User: The target is a crystallin from Actinomycetes, possibly a single domain of it, and the binder is a nanobody.

Target sequence: MTGRRAATTLWRPTGPTELALVRELDWRAWPPRLPEQPIFYPVLNEDYAVRIARDWNVKHDGAGYVTRFDVDTEFLSRYPVRQAGGRTILELWVPAEELDEFNAHIVGEIQVVHEFP

Starting nanobody: QLQLVETGGGLVKPGGSLRLSCVVSGFTVSSHPMAWVRQAPGKELEWVSTIFREFGARYYEDSVRGRFTISTDNAKNTLYLQMSSLKPEDTAVYYCARQESMYPLLAENLDPWGQGTQVTVSS

Here is the predicted structure of the unmutated complex.
Amino acid sequence: MTGRRAATTLWRPTGPTELALVRELDWRAWPPRLPEQPIFYPVLNEDYAVRIARDWNVKHDGAGYVTRFDVDTEFLSRYPVRQAGGRTILELWVPAEELDEFNAHIVGEIQVVHEFP
Amino acid sequence: QLQLVETGGGLVKPGGSLRLSCVVSGFTVSSHPMAWVRQAPGKELEWVSTIFREFGARYYEDSVRGRFTISTDNAKNTLYLQMSSLKPEDTAVYYCARQESMYPLLAENLDPWGQGTQVTVSS
């Protein structure tokens, strides 16, 4: 009997530049953060990610994408869920120095699930 | 009672500098992401910069990167925006706000807000 580890689905709204870097990493990892931008912040609600990609990324990056990826649930327990505004506005705040370890617990590939021109 | 009070606005020539201050009471400025946002007459609200002191994070809108510096003074519970190389397009009412989220421009993600301070850059 082999055990199967539980996975939690996360979303990240993003722009074309970050998405190109994810592609270069074979859809398996998020790129390192810039020195003055030391937080990676995926979200726990697809509709929230859609709002950000449509309303923020299109305006500021020229296009918006919603990505979806799974992460080992036990690993994620170290990060408190942050409620921002309404009860479905949920995100995690991952310090940049922990991003390599975070990437190692991604299960499967990072997938594009929405695209906004 | 939560309160944010902006000061430091005024009239300045292009190329000039201003320092905006936001005195915070009712919560600790370092305990949340804190933002500067601005609104020109008849325009949508525009995010300018965010600082999250606990994580050492500073974020800037592209049009102000290299010209504006966000900072805090925890002893005075005060948020600052140092603005340099000011341009006419920087003319706006500037607000400080507490962010509930790392994504600053969804209206529900900023609470509370200050009353604003006017910055006018005239040629």

What is the site like?

Expert: It combines helical target residues, including Y48, R51, I52, D55 and W56, with strand residue P13 and loops carrying E36 to I39, Y41, A84, E91 and W93. All structures and binding effects here are computed from models, not measured. Numbering runs sequentially along each chain, without an antibody scheme. Each variant is compared with the reference, the best design so far.

User: What does F55E do in the nanobody's CDR2?

Expert: It is predicted to be harmful. An aromatic ring gives way to a negative charge, but neither the starting design nor this variant can be placed reliably on the target, so contacts offer no explanation.

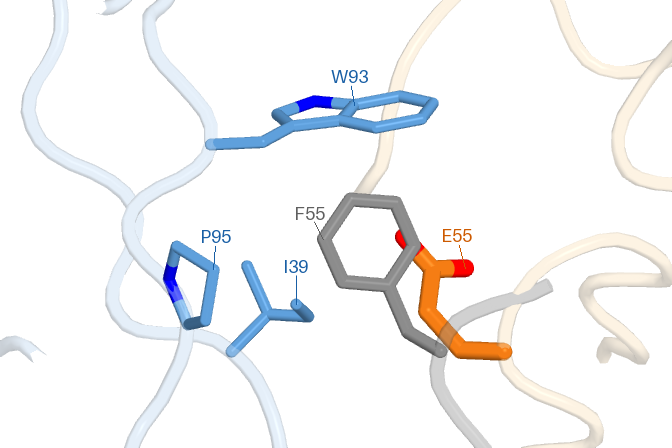
F55E is shown with the old side chain gray, the new one orange, and target residues I39, W93 and P95 blue. Dashes in these pictures mark polar contacts in a single prediction; the description keeps to bonds found in a majority of the models.

User: What about P33A in CDR1 with R58D and Y59D in CDR2?

Expert: The combination is predicted to be harmful. It removes a rigid proline and turns a basic and an aromatic residue into acids. The binding geometry remains uncertain, and no swap can be blamed individually.

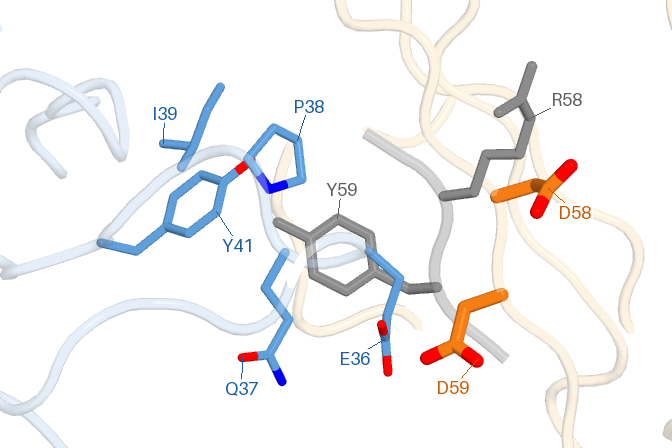
Y59D and R58D appear with target residues E36, Q37, P38, I39 and Y41.

User: And A57N, also in CDR2?

Expert: A harmful effect is predicted. A methyl side chain becomes a larger, polar amide, though without a dependable model of the complex the cause is unclear.

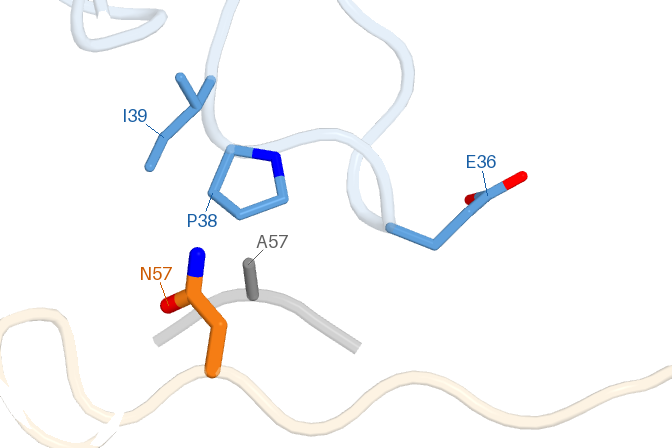
A57N is drawn beside target residues E36, P38 and I39.

User: How do E100K, M102P and N109S fare in CDR3?

Expert: Together they are predicted to be harmful, leaving the starting design as the reference. They reverse a charge, constrain the backbone and shorten a polar side chain. Again, there is no trustworthy interface to interpret.

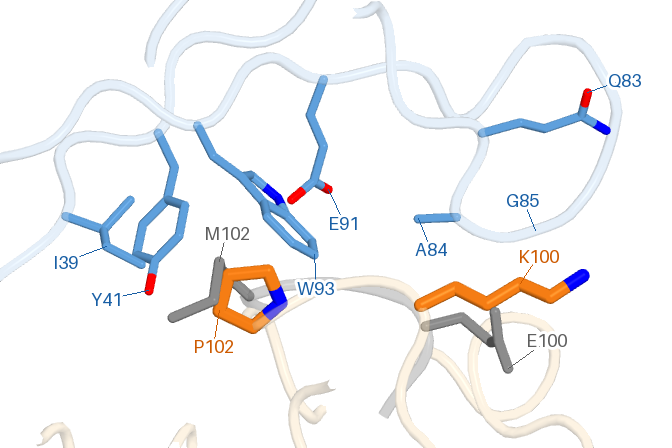
M102P and E100K are shown with target residues including Y41, A84, E91 and W93.

User: What happens with L106F in CDR3?

Expert: This swap is predicted to be helpful, and it is carried forward. The nanobody now has a well-defined placement, with its F106 against Y48, R51, I52 and D55 on the target's helix. A broad, flat ring may cover that surface better than branched leucine, although the leucine's own contacts are unknown.

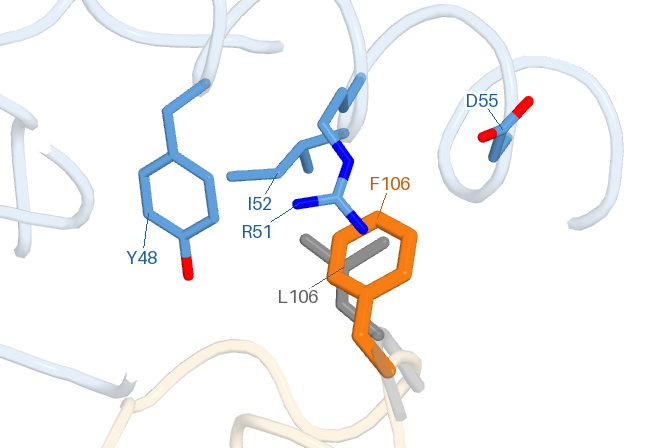
L106F is seen with target residues Y48, R51, I52 and D55.

User: Suppose E100L, S101G and L105A are added in the same loop?

Expert: They are predicted to be very helpful, and all three join the reference. Binder L100 lies against target A84 as the glutamate does, but without its charge. G101 gives up serine's hydrogen bonds to target Y48 and E91 and only grazes the surface. A105 keeps leucine's contact with target W56 but not with D55.

Elsewhere, binder E108 and N109 gain hydrogen bonds to the target backbone at G86 and A84, respectively. Less bulk and charge may let the loop settle more comfortably, but the credit belongs to the group.

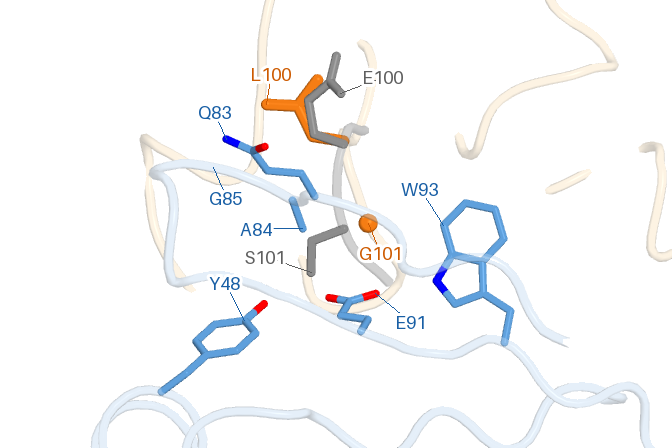
E100L and S101G appear with target residues including Y48, A84, E91 and W93.

User: What do F52P, G56E and Y59F do in CDR2?

Expert: This variant is predicted to be very harmful. In the reference, binder F52 rests on target I39 and W93, Y59 meets target Q37, and G56 skims target E36 and P38. After the swaps, the placement becomes unreliable. Proline could both remove aromatic packing and distort the backbone, but its effect is not isolated.

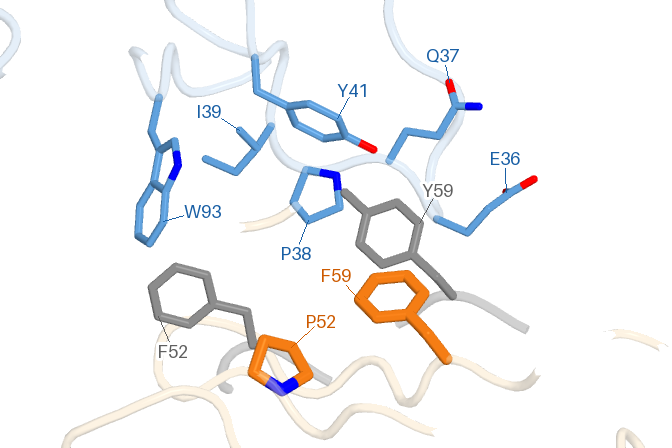
Y59F and F52P are drawn with target residues including Q37, I39 and W93.

User: How about P104F in CDR3?

Expert: It is predicted to be strongly harmful. Both residues contact target W56, but with phenylalanine, binder F106 loses target D55, while E108 and N109 lose hydrogen bonds to target G86 and Y48. Proline may hold the loop in a shape its neighbours depend on.

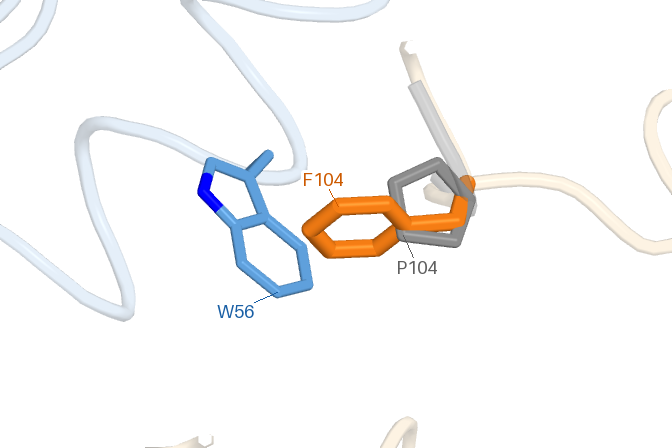
P104F is shown beside target W56.

User: And G101R, M102Y and P104K together?

Expert: The predicted effect is very harmful. Reference residue M102 nestles against target I39, Y41 and W93, and its backbone hydrogen-bonds to target E91. The variant has no dependable binding geometry. Crowding where glycine sits, a stiffer side chain at 102 or the loss of proline could each contribute.

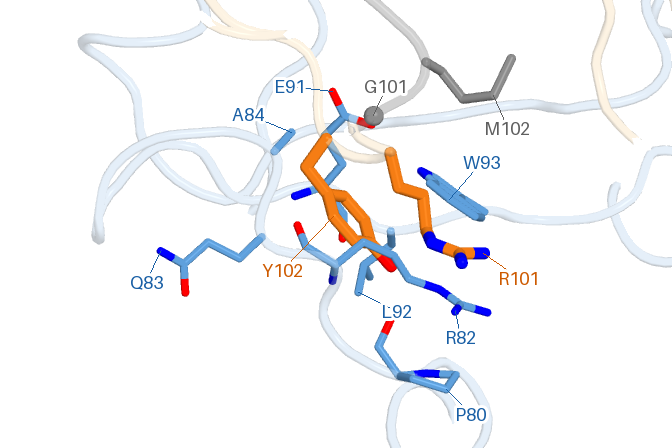
M102Y and G101R are laid onto the earlier design's pose, with target residues including A84, E91 and W93.

User: What does R58F do in CDR2?

Expert: It is predicted to be helpful and becomes part of the reference. Arginine and phenylalanine make the same backbone-to-backbone hydrogen bond with target E36, so the contacts do not explain the gain. The ring might favor the local backbone shape, but that is conjecture.

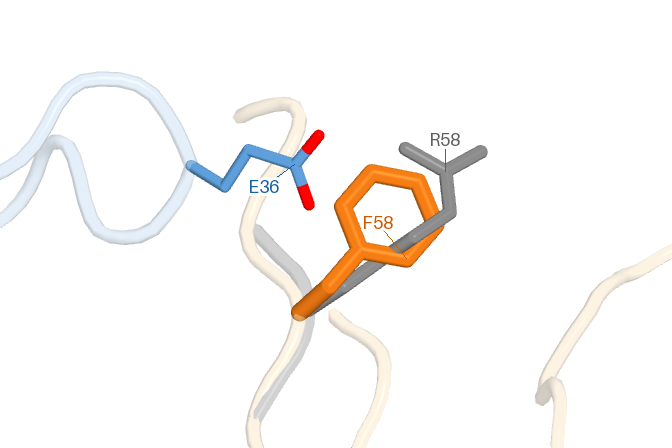
R58F appears next to target E36.

User: What about P104E in CDR3?

Expert: Glutamate here is predicted to be very harmful. Contact with target W56 survives, yet binder N109 loses its hydrogen bond to the backbone of target A84. As with phenylalanine, the loss appears further along the loop, consistent with a shaping role for proline.

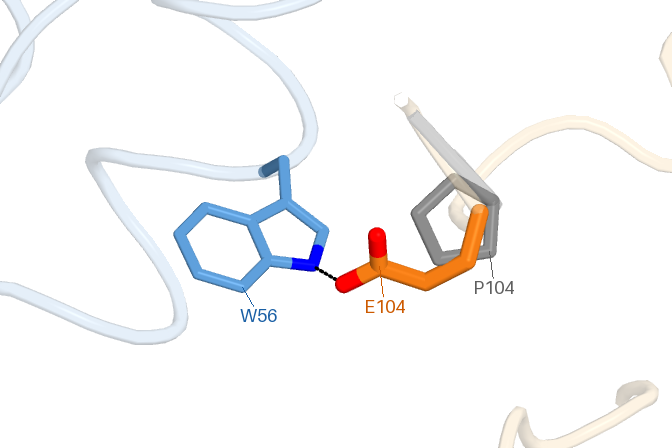
P104E is drawn with target W56.

User: How does L100N fare in that loop?

Expert: The swap is predicted to be highly harmful. Asparagine still meets target A84, but binder N109 trades its hydrogen bond to that residue for simple packing, and F106 loses target D55. Since the two side chains are similar in size, leucine's nonpolar character may be what matters.

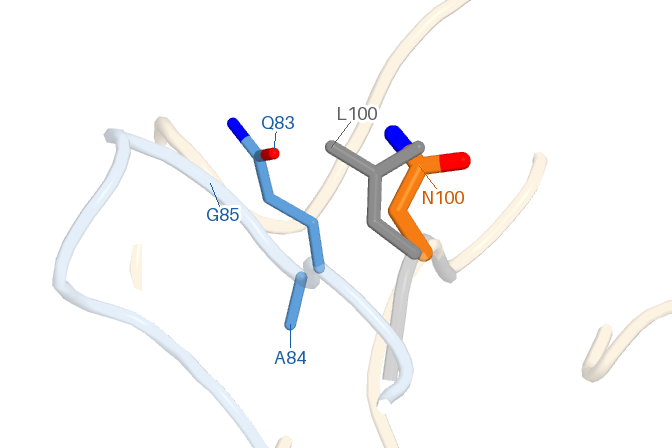
L100N is seen with target residues Q83, A84 and G85.

User: What if L100I comes with Y103Q and E108L, all in CDR3?

Expert: That set is predicted to be very harmful. In the reference, binder Y103 sits among target P13, Y41, V43, I52 and E91 and hydrogen-bonds to the Y41 backbone, while binder E108 forms a salt bridge with target R51. The swaps remove that ring and that charge and alter the branching beside target A84. The variant cannot be placed with confidence, and their separate costs are unknown.

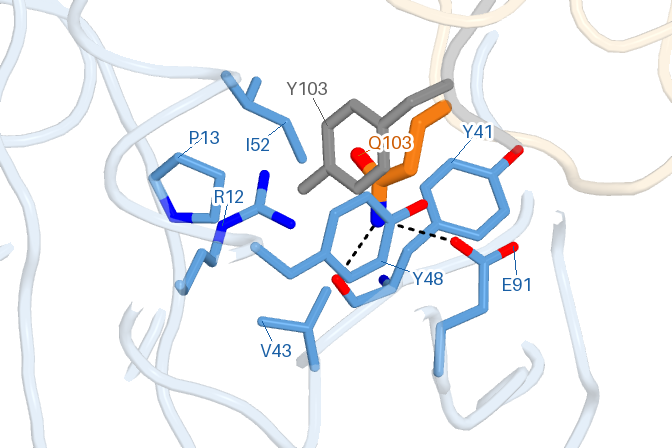
Y103Q is shown with target residues including P13, Y41, V43, I52 and E91.

User: And P33F in CDR1?

Expert: A very harmful result is predicted. Proline touches target W93, and phenylalanine reaches Y41 as well. However, binder M102 loses target I39 and W93, and binder F55 loses target P95. The larger ring seems to gain its contact by displacing other side chains.

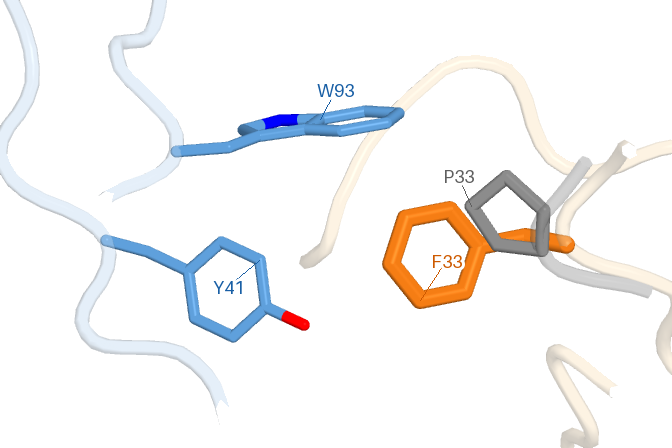
P33F appears with target residues Y41 and W93.

User: What comes of Y59H in CDR2?

Expert: Histidine is predicted to be harmful. It lies against target Q37 just as tyrosine does, and binder framework residue W47 even gains contact with target H60. The smaller, more polar ring may fit less well, but the contacts do not account for the decline.

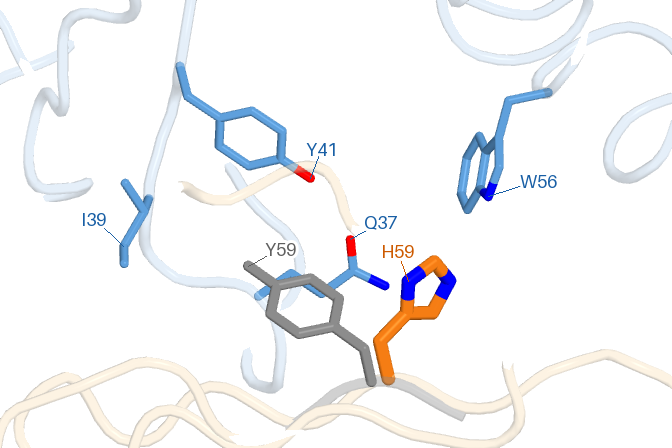
Y59H is drawn with target residues Q37, I39, Y41 and W56.

User: What does Y103N alone do in CDR3?

Expert: It is predicted to be severely harmful. Asparagine still touches target Y41 and I52 and makes a hydrogen bond to E91, but loses target P13, V43 and the bond to the Y41 backbone. A short amide apparently cannot replace a ring that fills this largely nonpolar pocket.

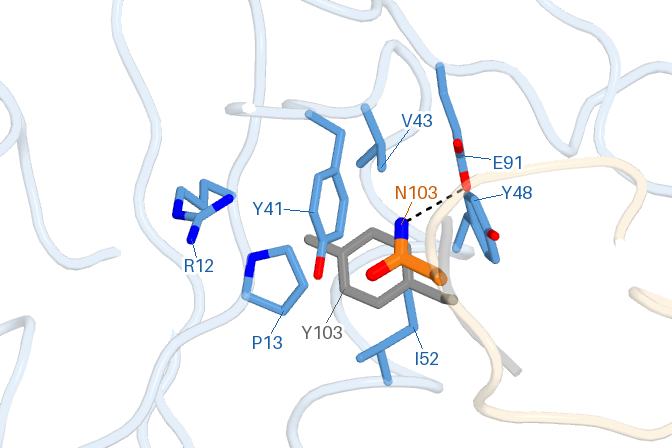
Y103N is seen among target residues including P13, Y41, V43, I52 and E91.

User: How about G56D in CDR2?

Expert: This one is predicted to be harmless, ranking about level with the reference, which keeps glycine. Either residue only brushes target E36 and P38, so the position probably lies far enough out to accommodate a small acid.

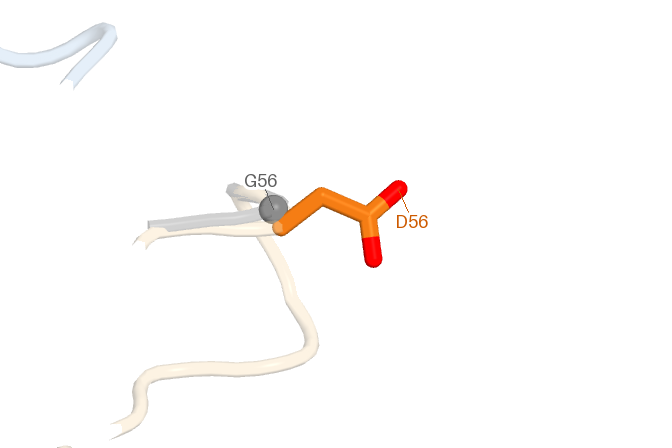
G56D is shown with no target residue close enough to be drawn.

User: And A57L next door?

Expert: Leucine there is predicted to be harmful. Alanine hardly reaches target E36 and P38, whereas leucine presses on P38. Binder F55 shifts from target P95 to P38, and W47 gains target H60, but F58 loses its backbone bond to target E36 and Y59 leaves target Q37. Extra bulk may push CDR2 out of register, which would also fit the A57N result.

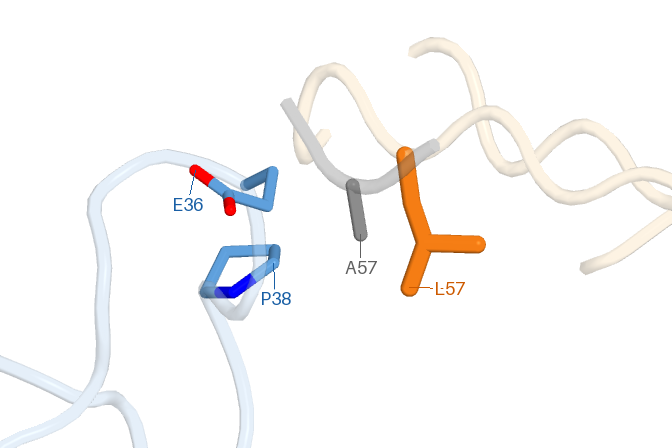
A57L appears beside target residues E36 and P38.

User: What happens with P104L in CDR3?

Expert: It is predicted to be very harmful. Unlike proline on target W56, leucine finds no consistent partner. Binder Y103 gains a backbone hydrogen bond to target E91, but binder A105, F58 and Y59 lose their links to target W56, E36 and Q37, respectively. Aromatic, acidic and aliphatic replacements all fare badly, suggesting that proline's compact ring and backbone constraint are what count.

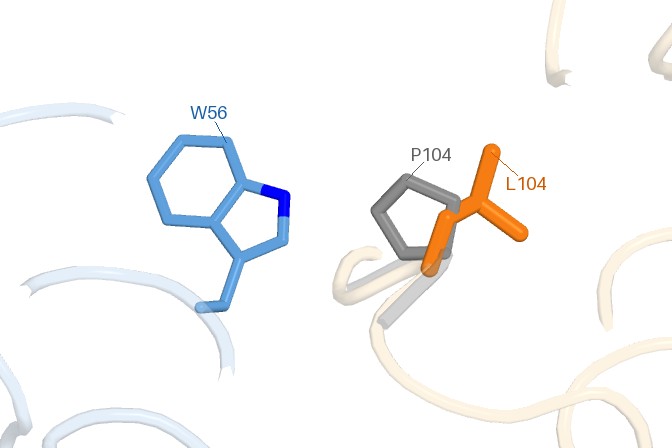
P104L is drawn next to target W56.

User: Which design ranks best overall?

Expert: The one carrying R58F, E100L, S101G, L105A and L106F. Its predicted binding is far better than that of the starting design, and its interface is modelled with confidence.

Its sequence: QLQLVETGGGLVKPGGSLRLSCVVSGFTVSSHPMAWVRQAPGKELEWVSTIFREFGAFYYEDSVRGRFTISTDNAKNTLYLQMSSLKPEDTAVYYCARQLGMYPAFAENLDPWGQGTQVTVSS

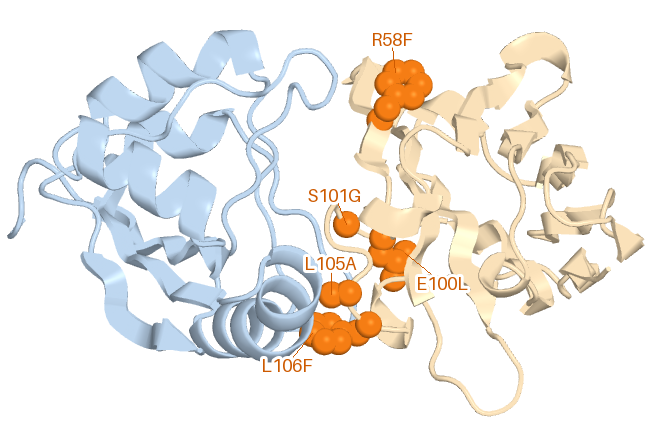
The whole final complex is shown with the target pale blue, the binder pale orange and side chains that differ from the start as orange spheres.

User: What does this target want from a binder?

Expert: The predictions favor a CDR3 with large, mostly nonpolar anchors: Y103 in the pocket around target Y41, V43 and I52, F106 on the target helix, and M102 against target I39, Y41 and W93. Around them, they favor proline at 104 and nonpolar leucine at 100. Small residues at 101 and 105 fit too, though their benefit is seen only as part of a group. Polar partners complete the loop, with binder E108 pairing with target R51 and N109 hydrogen-bonding to target Y48 and the A84 backbone. The case for M102, E108 and N109 rests mainly on contacts, as none is swapped alone.

Outside CDR3, the preferred binder sets compact P33 and aromatic F52 on target W93, F55 on target I39 and P95, and Y59 on target Q37. Phenylalanine is favored over arginine at 58, where the backbone bonds to target E36. Framework residues W47 and E61 add contacts with target W56 and H60.

The predictions argue against replacing the binder's P104, shrinking Y103, making L100 polar, or adding bulk at 33 or 57, while position 56 tolerates aspartate. They also favor judging a swap across the whole interface, because a side chain can keep or gain a contact while its neighbours lose theirs.